# Mutating a minibinder against a sesame TF-B3 domain

The binder covers a surface of the TF-B3 domain-containing protein from Sesamum where β-strands expose aromatic side chains, bordered by charged residues, loops and a short helical stretch. It is a helical miniprotein of 63 residues. Every structure and outcome described here comes from computation, and no binding has been measured.

Target sequence: MGMAARAESKAKGKGGRRRGRPKNTFSTIGAEFFKVFLPHLTSHHLMIPPDFVKKCHRIIKERVTLKDTNGKKWHVDVEKTAKGSVFLKNGWPSFVAHHCLTPGDFLLFHYDGNYSFIVKIFGTNGCKKEPPPPPTTHVKIEPEI

Starting binder: SYRAEIQRILDGLTELQQRLFFRIMEDATGIPGFSRATLERLSEAQLADVARRARDFAKAVAQ

This is the structural model for those sequences.
């Protein structure tokens, strides 16, 4: 009994398990960019890297959504300058403040579809920073309905 | 080779930047303790992905 299960487990257990996506690559979506948070440069706006703009302009429109790992969203305006540089502007400082970004924090923007990016934040100690929890339940948030 | 390119890029980074890059790779790949030694165990396709990320990372830290 056990032998049949073992021998058979290769044919079925591997062929399609776990979404079948082999781990031979590390990038399945493809569209991402990195930024270092430098308060004097990036507190008020954030330049999207020009190489990313060239390769991925179709997923950048006048407004994008940033999500953190808790699923909270920020709607952020995109501005293109006369020289063709592309910036995150209105809405970006709100993201900065919420996550208490500090100098040297490293940001990974990963495209998640529908003009949205998941933003992962890594502190200068190399640890991934988790978003602060919302001020929670101390408020009497009773769903009316 | 991709491995040589990755090592050259890493050699141009500070120790702090190197540690940060490895933590990003660990988060993205799920490979615990991602390091230069990890590169010896990767396929050519995986090394190409790492090289691409290393180039982009280096640009980001160089501003």
């Amino acid at each position: 009994m056990g032998m049949a299960a073992r021998a058979e487990s290769k044919a079925k257990g591997k062929g399609g398990r776990r979404r079948g996506r082999p781990k031979n690559t590390f990038s399945t979506i493809g569209a991402e960019f990195f930024k270092v948070f430098l308060p004097h440069l990036t507190s008020h706006h954030l330049m999207i890297p020009p190489d990313f703009v060239k390769k991925c302009h179709r997923i950048i429109k006048e407004r994008v959504t940033l999500k953190d790992t808790n699923g909270k969203k920020w709607h952020v305006d995109v501005e293109k300058t006369a020289k063709g540089s592309v910036f995150l502007k209105n809405g970006w400082p709100s993201f900065v403040a919420h996550h208490c970004l500090t100098p040297g924090d490293f940001l990974l923007f990963h495209y998640d579809g529908n003009y949205s990016f998941i933003v992962k934040i890594f502190g200068t100690n190399g640890c991934k920073k988790e978003p602060p929890p919302p001020p929670t339940t101390h408020v009497k948030i009773e769903p009316e309905i | 080779s991709y491995r040589a390119e990755i090592q050259r890029i890493l050699d141009g980074l500070t120790e702090l930047q190197q540690r940060l890059f490895f933590r990003i790779m660990e988060d993205a790949t799920g490979i615990p303790g991602f390091s230069r030694a990890t590169l010896e165990r990767l396929s050519e396709a995986q090394l190409a992905d790492v090289a691409r990320r290393a180039r982009d990372f280096a640009k980001a830290v160089a501003q």

At the outset, binder helices 2 and 4 cover target Phe34, Phe106 and Phe122, while binder Thr29, Ile31, Leu42 and several helix 4 residues surround target Phe26. Each step mutates the binder and is compared with the parent, the best design so far.

1. R23K with R53K is expected to hurt greatly. In the parent, binder Arg23 in helix 2 only grazes target Phe122 and Gly126, and Arg53 in helix 4 forms a salt bridge with target Glu32. Both lysines preserve the charge, yet the variant cannot be placed reliably, and the contacts do not say why.

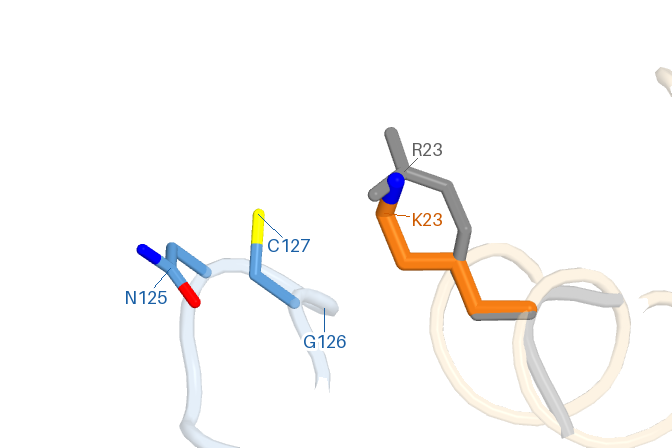
R23K, overlaid on the parent's pose near target Asn125, Gly126 and Cys127, with the old side chain gray, the new one orange and target residues blue. The close-ups each come from a single predicted structure, whose polar contacts are dashed; only those that persist from model to model count as bonds in the text.

2. Q7V, G33A and R53K together come out behind in the prediction. Binder Gln7 in helix 1 and Gly33 in a loop have no lasting target contact, so only position 53 directly alters the interface. The variant's placement is uncertain, leaving the cause open.

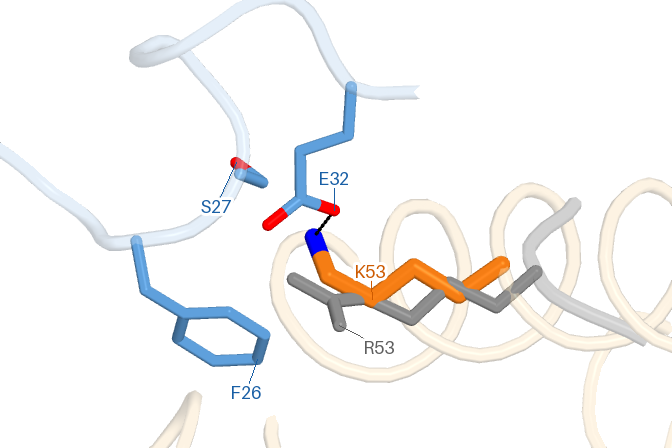
R53K beside target Phe26, Ser27 and Glu32.

3. L20P, F57L and A60S fall far behind in the prediction. The three original residues, in helices 2 and 4, all rest on target Phe106 and on either Phe122 or Phe34. No dependable pose emerges. Proline may disrupt helix 2, while leucine and serine offer the aromatic patch less nonpolar surface.

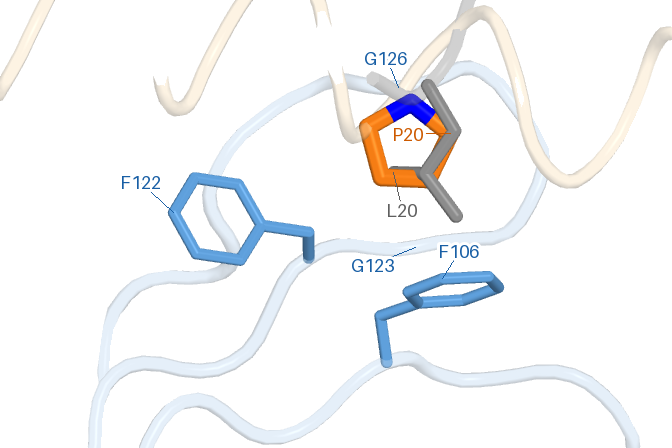
L20P beside target Phe106, Phe122, Gly123 and Gly126.

4. R53K combined with A60E is expected to hurt. Binder Lys53 keeps the bridge to target Glu32 and also touches Phe34. Glu60 retains alanine's contacts with target Phe34 and Phe106, adding a salt bridge to Lys35 and a hydrogen bond to the Val36 backbone, while binder Gln46 loses its packing on target Asn24. The cost of shielding a carboxylate from water may offset the new bonds.

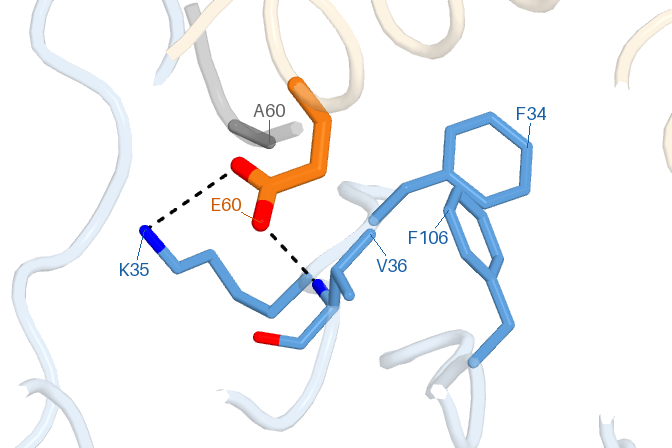
A60E beside target Phe34, Lys35, Val36 and Phe106.

5. With L42Q, S43P and D49E, the prediction puts the variant well behind. Binder Leu42, in a loop, and Asp49, in helix 4, both lie against target Phe26, with Asp49 also bonding to its backbone; Ser43 merely brushes target Asn24. The new complex is poorly defined, perhaps because the enclosure around Phe26 becomes more polar or changes shape.

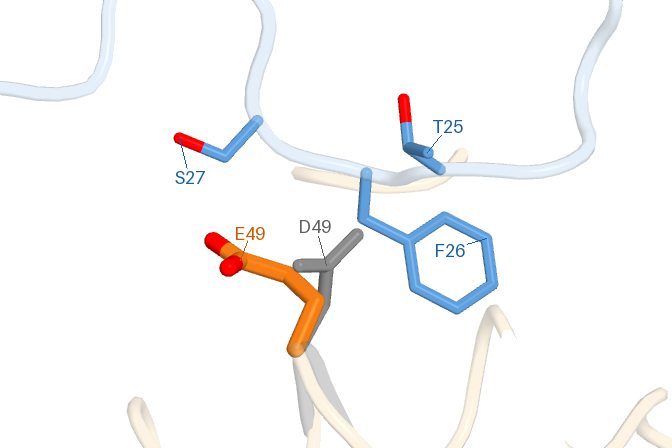
D49E, overlaid on the parent's pose near target Thr25, Phe26 and Ser27.

6. R53Y and F57V are together expected to hurt severely. Tyrosine cannot replace the positive charge that binder Arg53 presents to target Glu32, and valine is much smaller than the ring lying on target Phe34 and Phe106. Either loss could explain why no convincing pose is found.

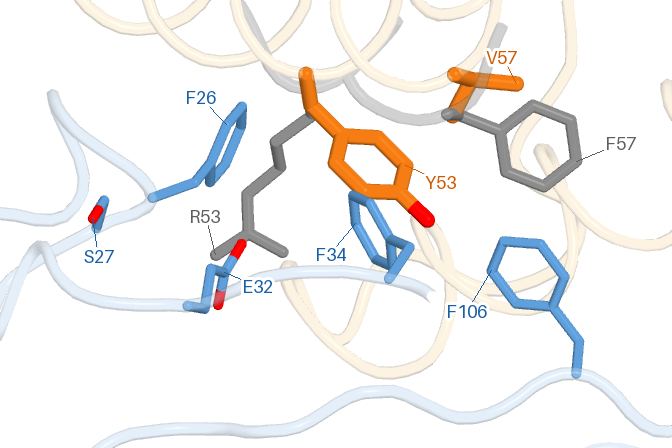
R53Y and F57V, overlaid on the parent's pose near target Phe26, Glu32, Phe34 and Phe106.

7. A28L with R53K comes out ahead in the prediction and becomes the parent. Binder Ala28 in helix 2 had no steady partner, whereas leucine reaches target Leu108; Lys53 maintains the bridge to target Glu32. The binder shifts, bringing its Asp56 near the like-charged target Asp51. The added hydrophobic contact is a plausible source of the gain, although A28L is never tested alone.

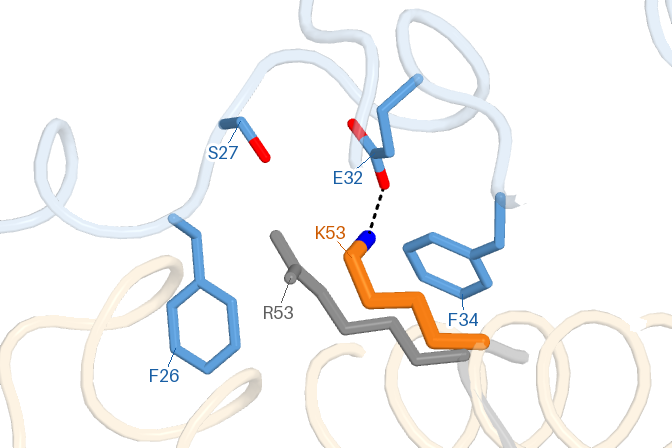
R53K beside target Phe26, Ser27, Glu32 and Phe34.

8. L20I, D27W and A60E are jointly expected to hurt. In helix 2, binder Trp27 exchanges aspartate's salt bridges with target Lys120 and Lys128 for packing on Pro22, Leu108, His110, Ile118 and Lys120. In the shifted pose, binder Ile20 keeps target Phe106 but loses Phe122 and Gly126, and Glu60 gains Lys35 and Val36 but leaves Phe106. Thinner coverage of the aromatic patch may outweigh the tryptophan's contacts.

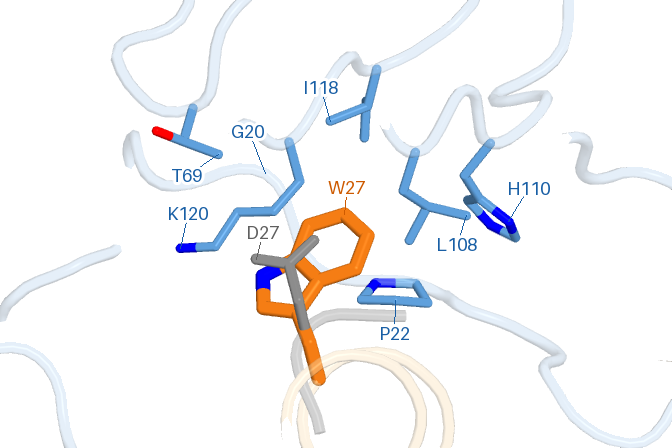
D27W beside target Pro22, Leu108, His110, Ile118 and Lys120.

9. D27W, D49N and A60E come out about level in the prediction, so the parent stays. The pose moves, and binder Trp27 lies against target Arg21, Pro22, Leu108, His110 and Lys120. Where Asp49 hardly reached target Phe26, asparagine bonds to its backbone and touches Ile29. Binder Glu60 bonds to the target Val36 backbone and keeps Phe106. These gains may simply balance the salt bridges surrendered at position 27.

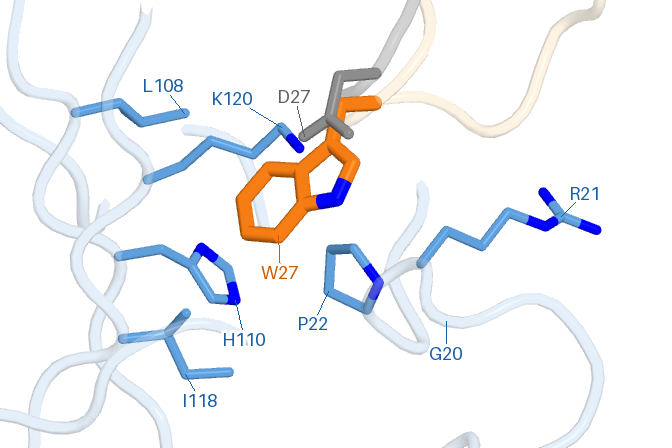
D27W beside target Arg21, Pro22, Leu108, His110 and Lys120.

10. I24V, D27I and K53V leave the variant far behind in the prediction. It has no reliable placement. The mutations shorten a helix 2 side chain that spans target Phe34, Phe106 and Phe122, and remove the charges paired with target Lys120, Lys128 and Glu32, probably with little packing in return.

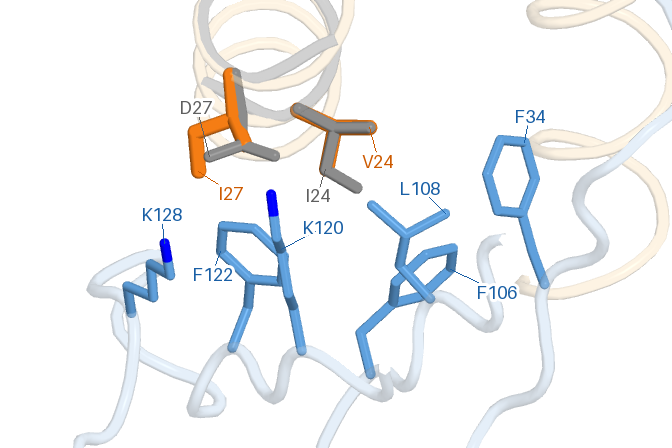
D27I and I24V, overlaid on the parent's pose near target Phe34, Phe106, Lys120, Phe122 and Lys128.

11. D27L, T29Q and Q63V are expected to do considerable harm. Binder Asp27 gives up its salt bridges, and Thr29, which packs against target Phe26 and makes a backbone hydrogen bond with Thr25, becomes longer and more flexible. Terminal Gln63 scarcely touches target Leu38, so the first two mutations seem likelier causes, but the pose is too uncertain to tell.

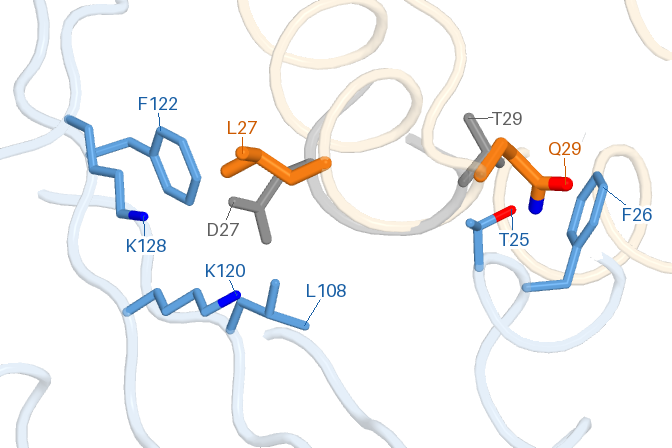
D27L and T29Q, overlaid on the parent's pose near target Thr25, Phe26, Lys120 and Lys128.

12. L16P, D27W and A60E are expected to help, and all three are carried forward. Binder Leu16 only skimmed target Thr124, and proline has no steady contact. As the pose shifts, binder Trp27 packs on target Pro22, Leu108, Ile118 and Lys120, Leu28 gains target His110, and Glu60 bonds to the target Val36 backbone while retaining Phe106. Steps 8 and 9 also contain D27W and A60E, so their value appears to depend on context. Proline may act indirectly, shaping helix 2 a turn before position 20.

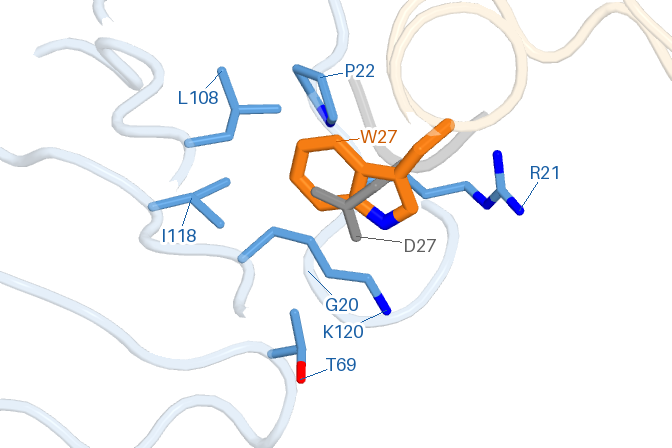
D27W beside target Pro22, Leu108, Ile118 and Lys120.

13. W27S, K53Y and D56S come out far behind in the prediction. Serine removes the broad indole surface at binder position 27, tyrosine abolishes the charge facing target Glu32, and Ser56 shortens a helix 4 residue resting on target Phe34. With no trustworthy pose, these losses cannot be weighed separately.

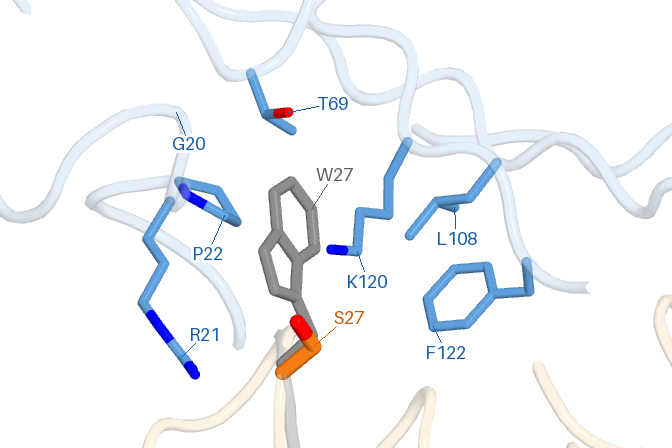
W27S, overlaid on the parent's pose near target Pro22, Leu108 and Lys120.

14. The pairing of L20I and D56S is expected to hurt. Binder Ile20 keeps target Phe106 and Phe122 and adds Gly126, and Ser56 still touches target Phe34. After a shift, binder Pro16 and Arg19 engage target Asn125, Ile24 takes over from Leu28 on target Leu108, and binder Glu60 leaves target Phe106. This exchange does not clearly explain the setback.

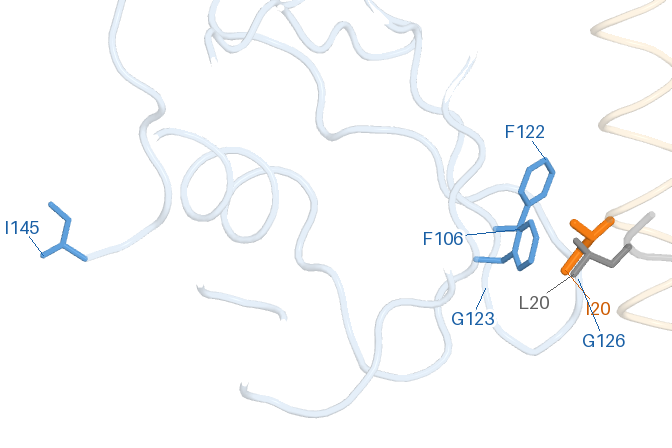
L20I beside target Phe106, Phe122, Gly123 and Gly126.

15. L20I, D49N and V61L come out ahead in the prediction, giving a new parent. Ile20 and the unmutated residues show the same contact changes as in step 14, which suggests that the difference lies in helix 4. There, binder Asp56 is retained, Asn49 trades packing on target Phe26 for a bond to its backbone and contact with Ile29, and Leu61 sets a larger side chain than valine against target Phe106.

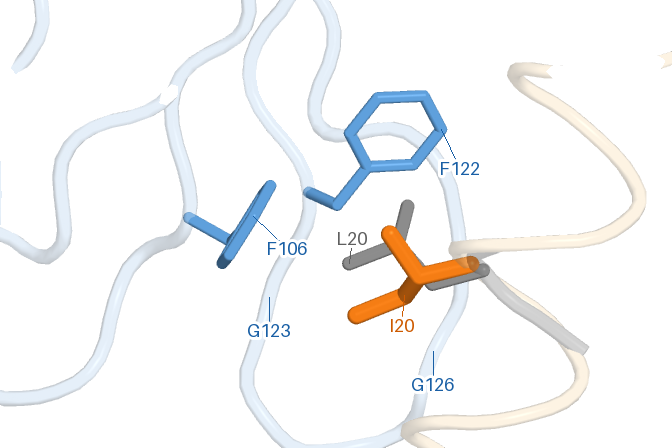
L20I, with the old binder overlaid on the new pose, near target Phe106, Phe122, Gly123 and Gly126.

16. R23K, G33A and E60A are expected to help and are retained. Binder Lys23 keeps arginine's contact with target Phe122 and adds a hydrogen bond to the Gly126 backbone, while Ala33 stays clear of the target. Ala60 gives up glutamate's bonds to target Lys35 and Val36 but regains Phe106, and binder Asn49 loses its bond to target Phe26. Restored nonpolar packing may contribute, though no mutation is isolated. R23K and G33A also featured in unfavorable variants, so those results cannot be read as verdicts on either alone.

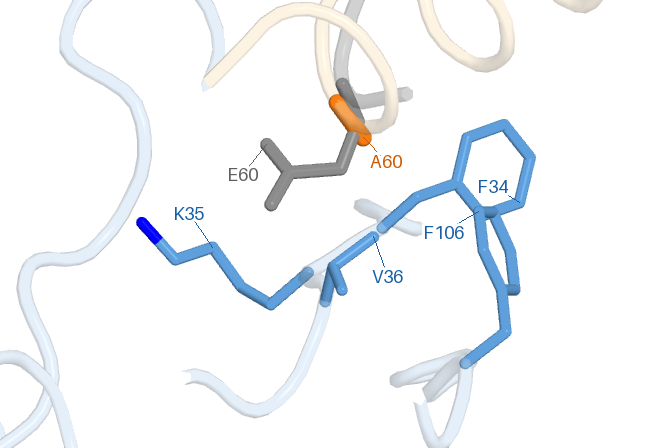
E60A beside target Phe34, Lys35, Val36 and Phe106.

The design from step 16 is the best overall, far ahead of the start in the prediction and with a confidently modelled interface. It carries L16P, L20I, R23K, D27W, A28L, G33A, D49N, R53K and V61L.

Final binder: SYRAEIQRILDGLTEPQQRIFFKIMEWLTGIPAFSRATLERLSEAQLANVARKARDFAKALAQ

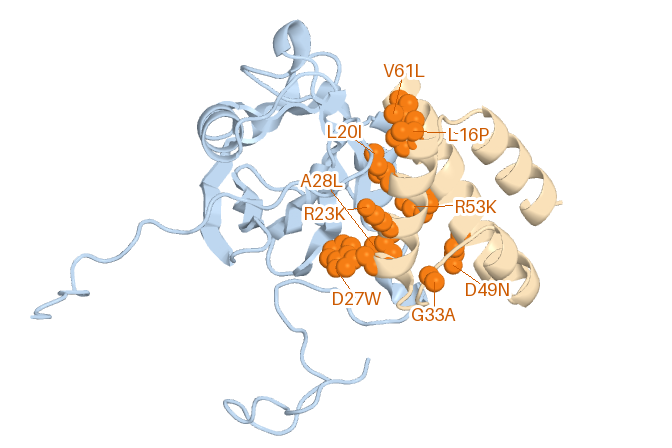
The final complex, with the target pale blue, the binder pale orange and side chains that differ from the start as orange spheres.

The predictions favor a hydrophobic center over target Phe34, Phe106 and Phe122, supplied by binder Ile20, Ile24, Phe57, Ala60 and Leu61. Beside it, they favor leucine at binder position 28 and, in a suitable context, tryptophan at 27, covering target Leu108, His110, Ile118 and Lys120. Binder Thr29, Ile31, Leu42 and Gln46 enclose target Phe26. At the rim, binder position 53 suits a positive charge facing target Glu32, Lys59 pairs with target Asp51, and Arg19 and Lys23 bond to the backbone of the target loop at Asn125 and Gly126.

The predictions disfavor variants that shrink binder Ile24 or Phe57, neutralize position 53, put proline at 20, replace Thr29 or Leu42 with glutamine, or place serine at 56 or serine, leucine or isoleucine at 27. Extra polar bonds from glutamate at 60 bring no consistent computed advantage. Because the mutations were all made in groups, these preferences are inferences from combinations.